The target is an archaeal DUF2240 family protein: MPYYTNDLRRLLSYLYKVCKGKSNLMPYDCVKNFLLSPLGYGMSKEDFEEVLREASERGLITEVEIKERRFIKLLFDISSYEVKEKPELRKYTDIGYEIERIIQRVTNEDINKIRKKISKIAVDLGLYYPVAAYVLAKHYGIDVSEFEHELWNMLSKT

The starting design is a 74-residue minibinder: MLELLILYKGILIQVKKKGSTDEDAVKALSKKMRLVMPEETADEIEKIMNEALEKGEDPFEVAAEKLKEIEKSQ

Co-folded model of the target and the binder:
Amino acid sequence: MPYYTNDLRRLLSYLYKVCKGKSNLMPYDCVKNFLLSPLGYGMSKEDFEEVLREASERGLITEVEIKERRFIKLLFDISSYEVKEKPELRKYTDIGYEIERIIQRVTNEDINKIRKKISKIAVDLGLYYPVAAYVLAKHYGIDVSEFEHELWNMLSKT
Amino acid sequence: MLELLILYKGILIQVKKKGSTDEDAVKALSKKMRLVMPEETADEIEKIMNEALEKGEDPFEVAAEKLKEIEKSQ
């Protein structure tokens, strides 16, 4: 999941408002289009699918079909997470971008090679990308302690 | 210094998503921790988690507390 857990409930409540949800249902297509749109969140299709998968796994949503139309049903108290403005999402990969740039600067390796190494660590150990980037930096002896509190906060909220 | 705790928590989140039992999760966690932690630390945490399983205690809570102690002493 590319985002913080608390951001997920706030995000879903905001989407419910934007997509004019009723009875805890909001149109699937509206949610998809807004999350993918550059005017919305500009997510990749993969990130969109991961966000929905994570929300479903946490018991926050389920998908419902009514008269051949797809809806997303919210399974939590929306009124507790009311938002008036578009929530900022903090992607875990933003920390990963910072760390991979530091690795590139120190090692002078090709950025695609660095990204492949980080991705392999992430897959092999089952780590989120920014944590895997942190591991690779430590392997190179690079001081990435400045990211430790943010990484810990991210992991504690997930 | 939060390195051990970050590695531990990062691995634990994914292991628990895939694991069906605490015993299976402890095995997977122990194996992955050896790849990223000093052998002495990994050995100690594995021992503590297995002891907790035998006592019916939460192996993941005892491991987290021990890692906090190790990091605090460094």

The site spans two largely helical stretches of the target. One runs from Asp124 to His139 and includes Leu125, a loop from Gly126 to Tyr128, Tyr134 and Lys138. The other presents Glu148, His149, Leu151, Trp152 and Leu155. The binder lays its first helix across both, while its second helix meets the target near Leu125.

Every structure here, and every gain, loss or tie in binding, is computed rather than measured. Each variant is made from the best design so far, the incumbent, and compared with it.

## Variant 1: I11L

Q: Is I11L predicted to improve binding, or is it a liability?

A: It improves predicted binding and becomes the incumbent. In the binder's first helix, Ile11 only grazes target Leu125 and Leu127, whereas Leu11 rests against both. Moving the branch farther from the backbone probably suits this hydrophobic patch. Binder Ile13 also gains contact with target Tyr128, and binder Lys32 shifts its hydrogen bond from the backbone of target Asp124 to that of Leu125.

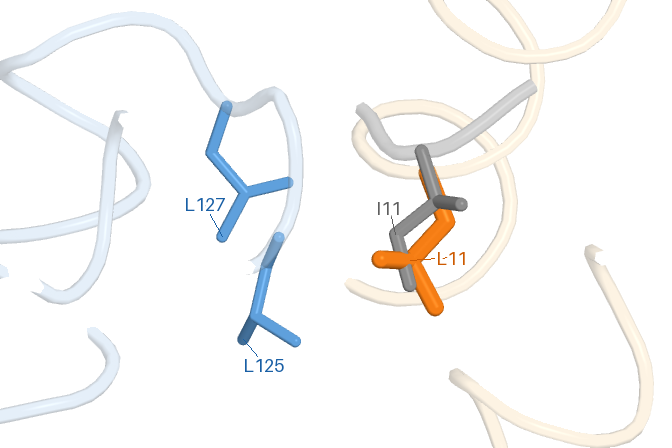
I11L is shown with the old side chain gray, the new one orange, and target Leu125 and Leu127 blue. Here and below, any dashes link polar atoms that lie close in one sampled model; the text follows the consensus of the predictions, so the two can differ.

## Variant 2: K17E

Q: Would you expect K17E to keep, gain or lose binding?

A: It is likely to keep it, and the incumbent stays. Binder Lys17 hardly reaches target Tyr128, while Glu17 hydrogen-bonds to it. Binder Gln14 adds contact with that ring and a hydrogen bond to the backbone of target Gly126. These additions leave the tie unexplained.

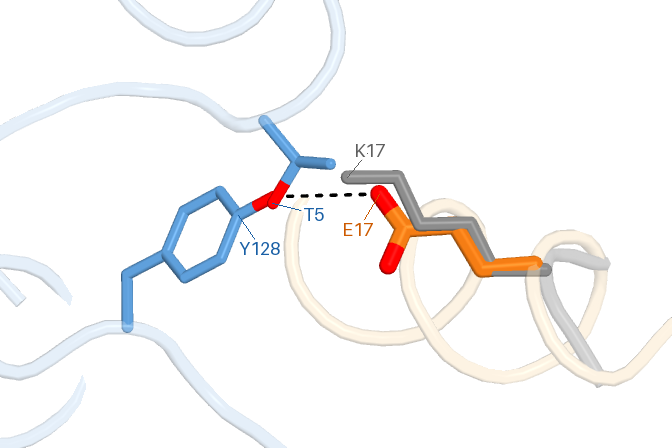
K17E appears near target Thr5 and Tyr128, with the old binder laid onto the new pose.

## Variant 3: L5F+I6F+L11M+I13Y

Q: Can you say whether L5F+I6F+L11M+I13Y raises predicted binding?

A: It doesn't; it lowers it sharply. In the incumbent, Leu5 and Ile6 share target Trp152, Ile6 also meets Tyr134, Glu148 and Leu155, and binder Leu11 and Ile13 cover the region from Leu125 to Tyr128. The new rings may crowd this face, but the variant has no reliable pose and no single edit can be blamed.

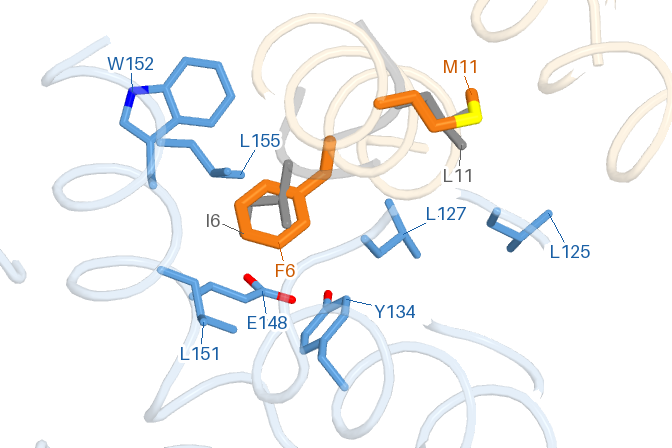
I6F and L11M are shown among target residues including Leu125, Leu127, Tyr134 and Trp152.

## Variant 4: E3I

Q: What do you predict E3I does to target engagement?

A: Probably much weaker engagement. Binder Glu3 lies against target Tyr134 and forms a salt bridge with Lys138. The variant cannot be placed with confidence, but isoleucine has no charge to offer that lysine, which suggests the ion pair matters.

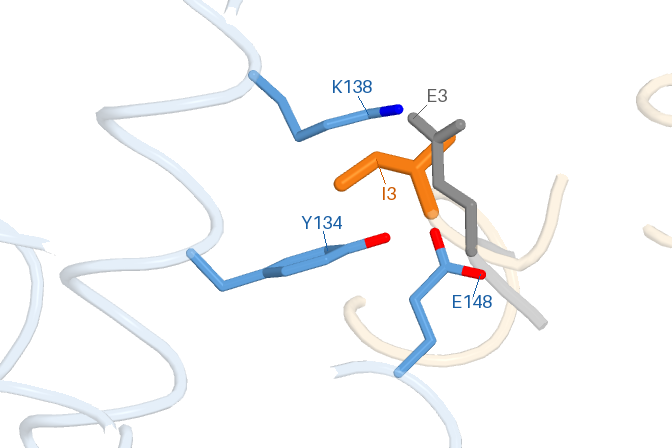
E3I is shown with target Tyr134, Lys138 and Glu148.

## Variant 5: L2A+E3R+I6M+L7K

Q: Is predicted binding gained or reduced with L2A+E3R+I6M+L7K?

A: Greatly reduced, and the pose is uncertain. The edits shorten binder Leu2 beside target Trp152, reverse the charge facing target Lys138, reshape binder Ile6, and put a charge where binder Leu7 meets target Tyr134. Any of these could contribute.

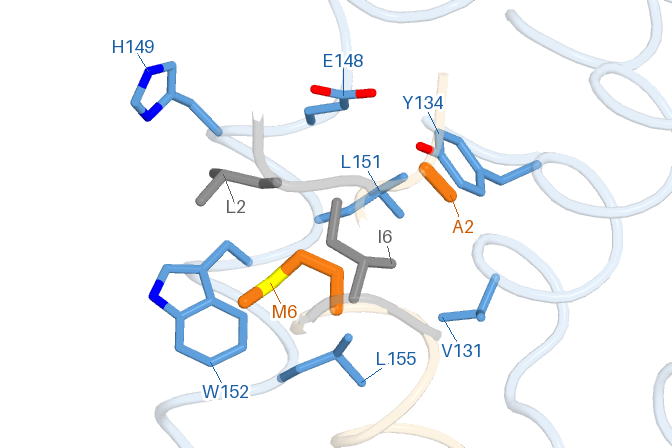
I6M and L2A are laid onto the earlier pose, near target Tyr134, Glu148, Trp152 and Leu155.

## Variant 6: K32F

Q: Should K32F improve binding, or be a liability?

A: It's a severe predicted liability. Lys32, in the binder's second helix, leans on target Leu125 and hydrogen-bonds to its backbone. No dependable pose emerges with phenylalanine, whose rigid ring cannot donate that bond, so the position seems to suit a flexible donor.

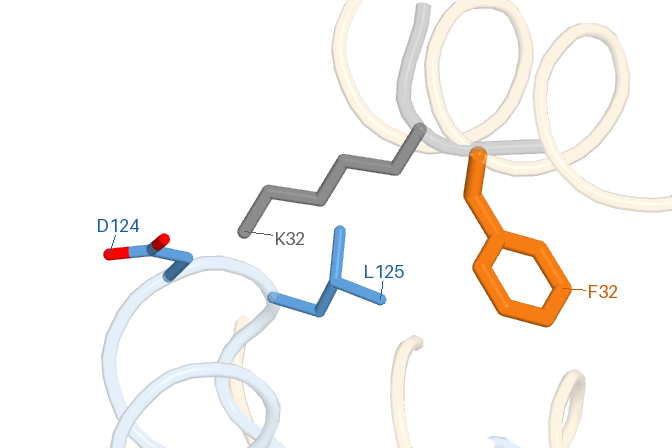
K32F is overlaid on the earlier pose beside target Asp124 and Leu125.

## Variant 7: E3K

Q: Is the E3K variant expected to keep, gain or lose binding?

A: It is likely to lose a great deal. The binder's partner for target Lys138 becomes another positive charge, plausibly turning attraction into repulsion, though the new contacts are uncertain. Since uncharged isoleucine also fares badly, losing glutamate may be explanation enough.

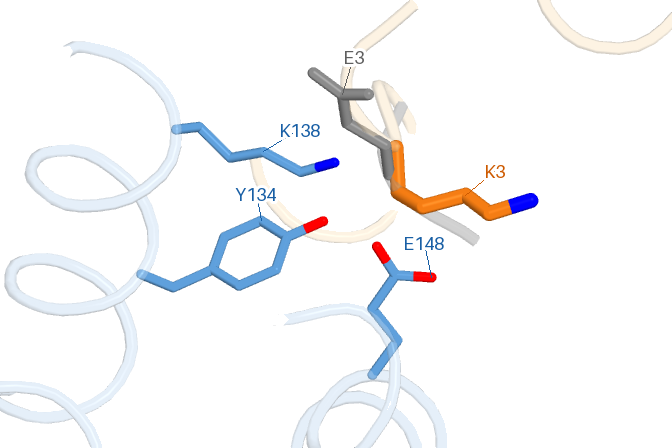
E3K appears with target Tyr134, Lys138 and Glu148.

## Variant 8: L7F

Q: Does L7F raise modelled binding?

A: It doesn't; it lowers it steeply. Binder Leu7 sits against target Tyr134. Phenylalanine is hydrophobic too, so its size or flat shape is the likelier problem, though there is no trustworthy pose to confirm crowding.

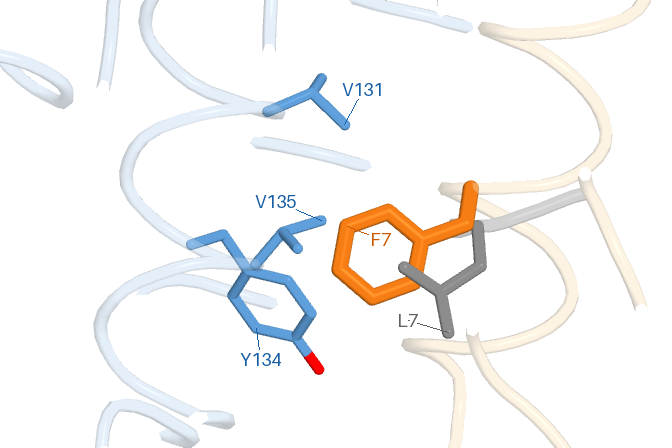
L7F is laid onto the earlier pose by target Val131, Tyr134 and Val135.

## Variant 9: M1I+L2E+E3Q+L5W

Q: What consequence would you predict for engagement from M1I+L2E+E3Q+L5W?

A: Probably far weaker engagement. Binder Met1 only brushes target Glu148, but Leu2 rests on it, so Glu2 could bring like charges together. Binder Gln3 gives up the charge paired with target Lys138, and Trp5 adds bulk near target Trp152. The pose is unresolved, and these effects cannot be separated.

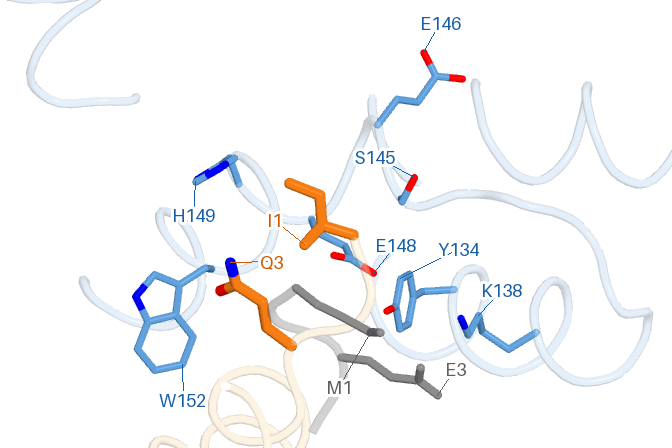
M1I and E3Q are overlaid on the earlier pose near target Tyr134, Lys138 and Glu148.

## Variant 10: L5Q

Q: Does L5Q improve computed binding, or is it a liability?

A: It improves it, and L5Q joins I11L in the incumbent. Binder Gln5 lies against target Trp152 just as Leu5 does, so the contacts don't explain the gain. Perhaps glutamine covers the ring while offering a polar tip to water.

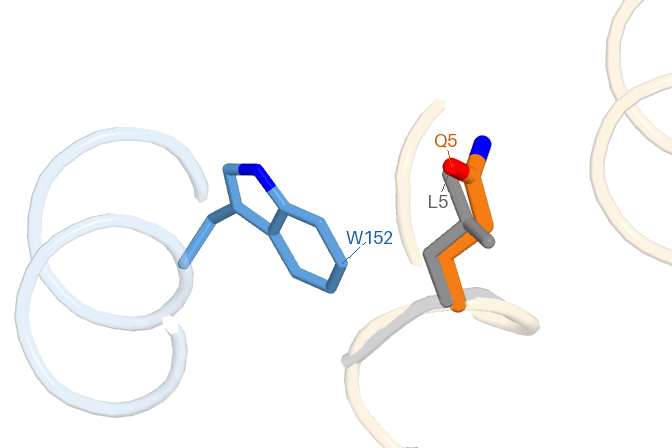
L5Q is shown beside target Trp152.

## Variant 11: L11Y

Q: Should we expect L11Y to keep, gain or lose binding?

A: It is likely to lose heavily. Binder Leu11 nestles against target Leu127, whereas the tyrosine variant has no convincing placement. With leucine ahead of both isoleucine and tyrosine, this patch appears selective about shape, and the large ring with its hydroxyl may not fit.

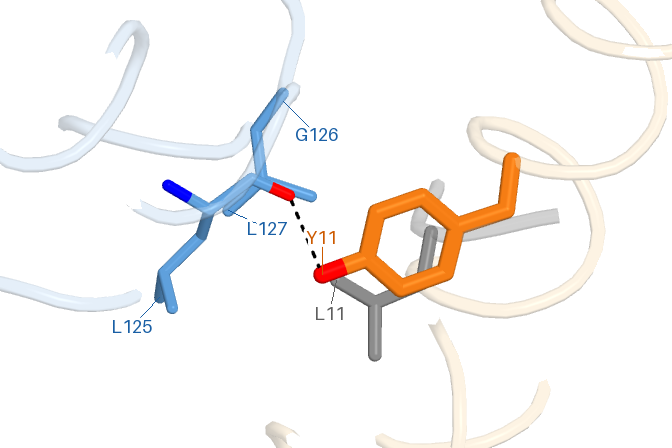
L11Y appears with target Leu125, Gly126 and Leu127.

## Variant 12: M1S

Q: Would you say M1S raises predicted binding?

A: It does, and the incumbent takes it on. At the binder's amino terminus, Met1 and Ser1 both make only glancing contact with target Glu148. A small polar residue may suit a chain end, but the contacts offer no explanation.

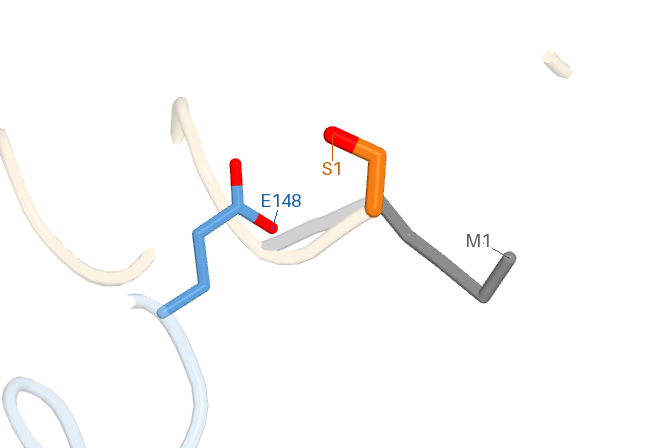
M1S is shown near target Glu148.

## Variant 13: L2V+G10A+Q14R+V36F

Q: How do you predict L2V+G10A+Q14R+V36F affects engagement?

A: It probably weakens it greatly. Valine shortens binder Leu2 at target Glu148 and Trp152. The other edits add bulk: binder Gly10 and Gln14 face the target loop at Gly126, and binder Val36 lies near target Leu125 and Val135. Lost packing and crowding are both plausible, but the pose is unreliable and no edit is isolated.

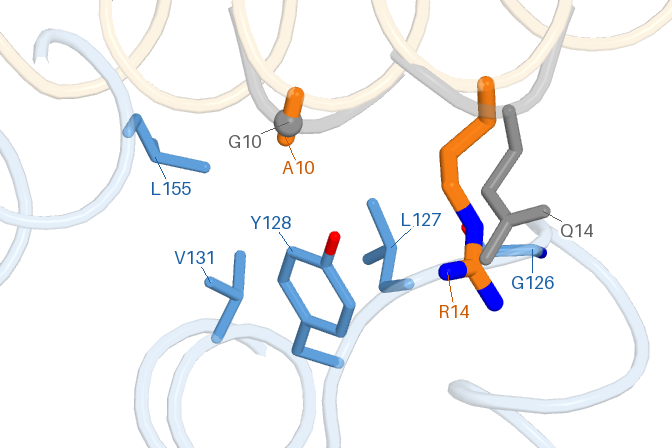
Q14R and G10A appear with target Gly126, Leu127, Tyr128, Val131 and Leu155.

## Variant 14: K9W

Q: Is computed binding gained or reduced with K9W?

A: Reduced, by a wide margin. Binder Lys9 lies along target Trp152 and Leu155, a reminder that lysine has a hydrocarbon stem as well as a charged tip. Tryptophan may be too broad to take its place, although its own contacts cannot be established.

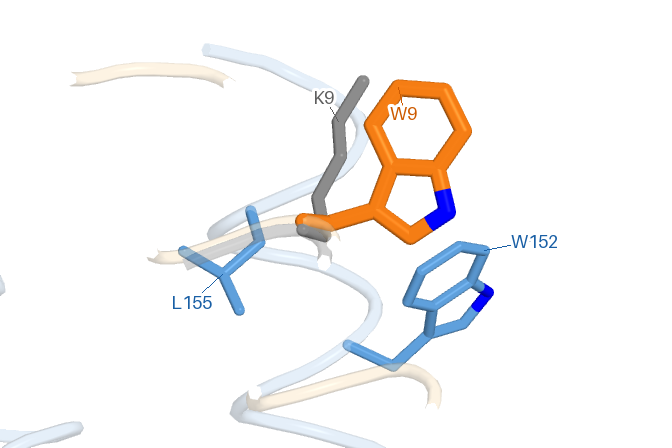
K9W is shown with target Trp152 and Leu155.

## Variant 15: L2A

Q: Is L2A expected to help binding, or to be a liability?

A: It's a predicted liability. Binder Ala2 keeps the backbone hydrogen bond to target Glu148 but loses leucine's packing against Glu148 and Trp152. Binder Ile6 also loses its hold on target Tyr134, Trp152 and Leu155, suggesting that Leu2 helps seat the helix. A new hydrogen bond from binder Gln14 to the backbone of target Gly126 does not compensate.

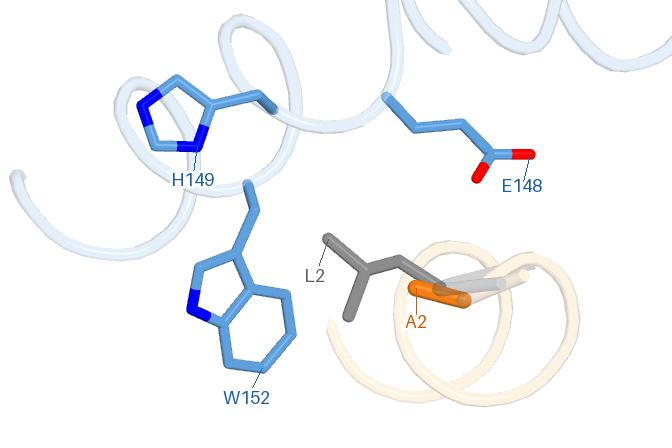
L2A appears beside target Glu148, His149 and Trp152.

## Variant 16: S1Q+E3D+L11K+L35I

Q: Do you expect S1Q+E3D+L11K+L35I to keep, gain or lose binding?

A: A large loss is likely, with the pose in doubt. Binder Asp3 keeps the negative charge but may fall short of target Lys138, and Lys11 brings a charge to target Leu125 and Leu127. The other edits alter binder Ser1, near target Glu148, and binder Leu35, against target Leu125. Which matters most is unknown.

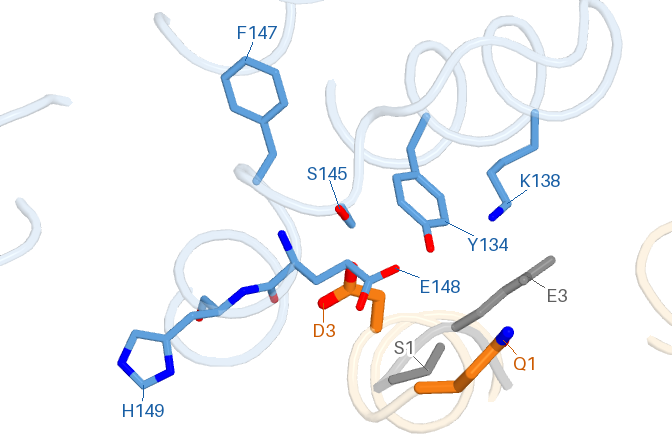
E3D and S1Q are laid onto the earlier pose near target Tyr134, Lys138 and Glu148.

## Variant 17: Q14G+A28V+K32R+L67A

Q: Can you say whether Q14G+A28V+K32R+L67A raises modelled binding?

A: It does, and all four edits enter the incumbent. Binder Arg32, a flexible donor like lysine, preserves both the packing against target Leu125 and the hydrogen bond to its backbone. Binder Gly14 retains little of glutamine's contact with target Gly126, and binder positions 28 and 67 have no lasting target contact before or after. Binder Leu11 and Leu35 lose their packing against target Leu125. The contacts don't account for the gain, which belongs to the edits as a set.

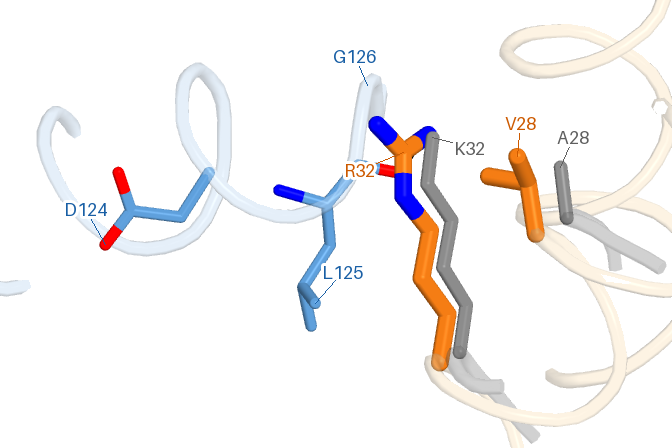
K32R and A28V are shown with target Asp124, Leu125 and Gly126.

## Variant 18: K72A

Q: What is your prediction for target engagement with K72A?

A: Probably no change, and the incumbent stays. In the binder's fourth helix, neither Lys72 nor Ala72 touches the target consistently, which fits a neutral result.

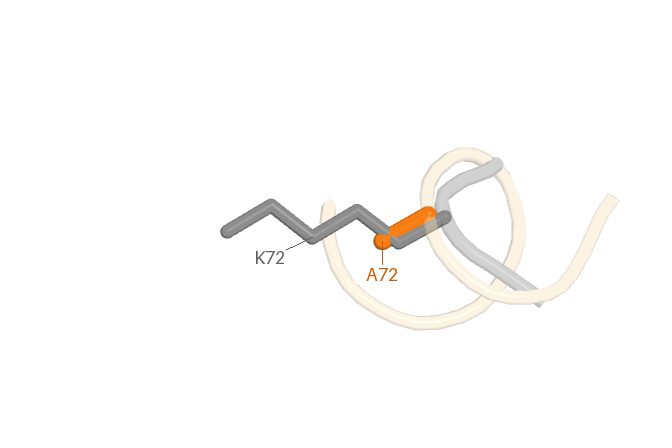
K72A is shown with no target residue close enough to draw.

## What the target wants

The best design carries M1S+L5Q+I11L+Q14G+A28V+K32R+L67A, has a confidently modelled interface, and is predicted to bind far better than the start: SLELQILYKGLLIGVKKKGSTDEDAVKVLSKRMRLVMPEETADEIEKIMNEALEKGEDPFEVAAEKAKEIEKSQ

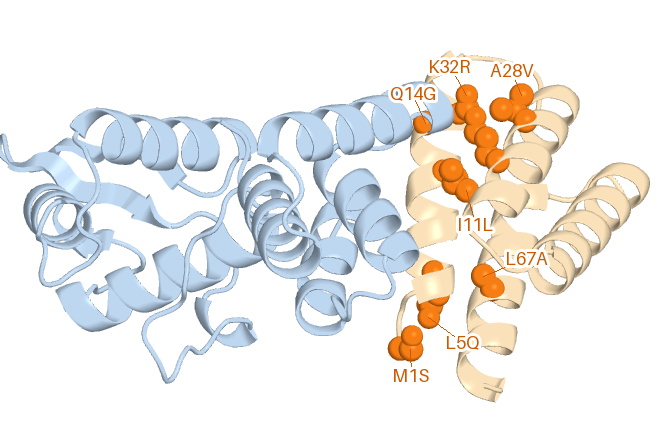
The whole final complex shows the target in pale blue and the binder in pale orange, with side chains that differ from the start as orange spheres.

The predictions favor a first helix that presents mostly aliphatic side chains to the target's rings and leucines. Just ahead of that helix, binder Leu2 covers target Glu148, His149 and Trp152, with its backbone bonded to Glu148. Binder Ile6 spans target Tyr134, Glu148, Leu151, Trp152 and Leu155. Binder Leu7, Leu11 and Ile13 meet target Tyr134, Leu127 and Tyr128, respectively. Beside target Trp152, the favored side chains are slender and polar-tipped, as in binder Gln5 and Lys9.

They also favor polar anchors around this packing: glutamate at binder position 3 for target Lys138, and a long donor, lysine or arginine, at position 32 for the backbone of target Leu125. The binder's second helix further contributes Val36 against target Val135, and serine is preferred to methionine at the binder's terminus.

The predictions argue against trimming binder Leu2 to alanine, removing or reversing the charge of Glu3, and introducing the aromatic residues tried at positions 7, 9, 11 and 32. Binder positions 6, 13 and 36 change only alongside other edits, so their preferences are less certain. Overall, this site appears to reward matching shape and well-placed polar groups more than added bulk.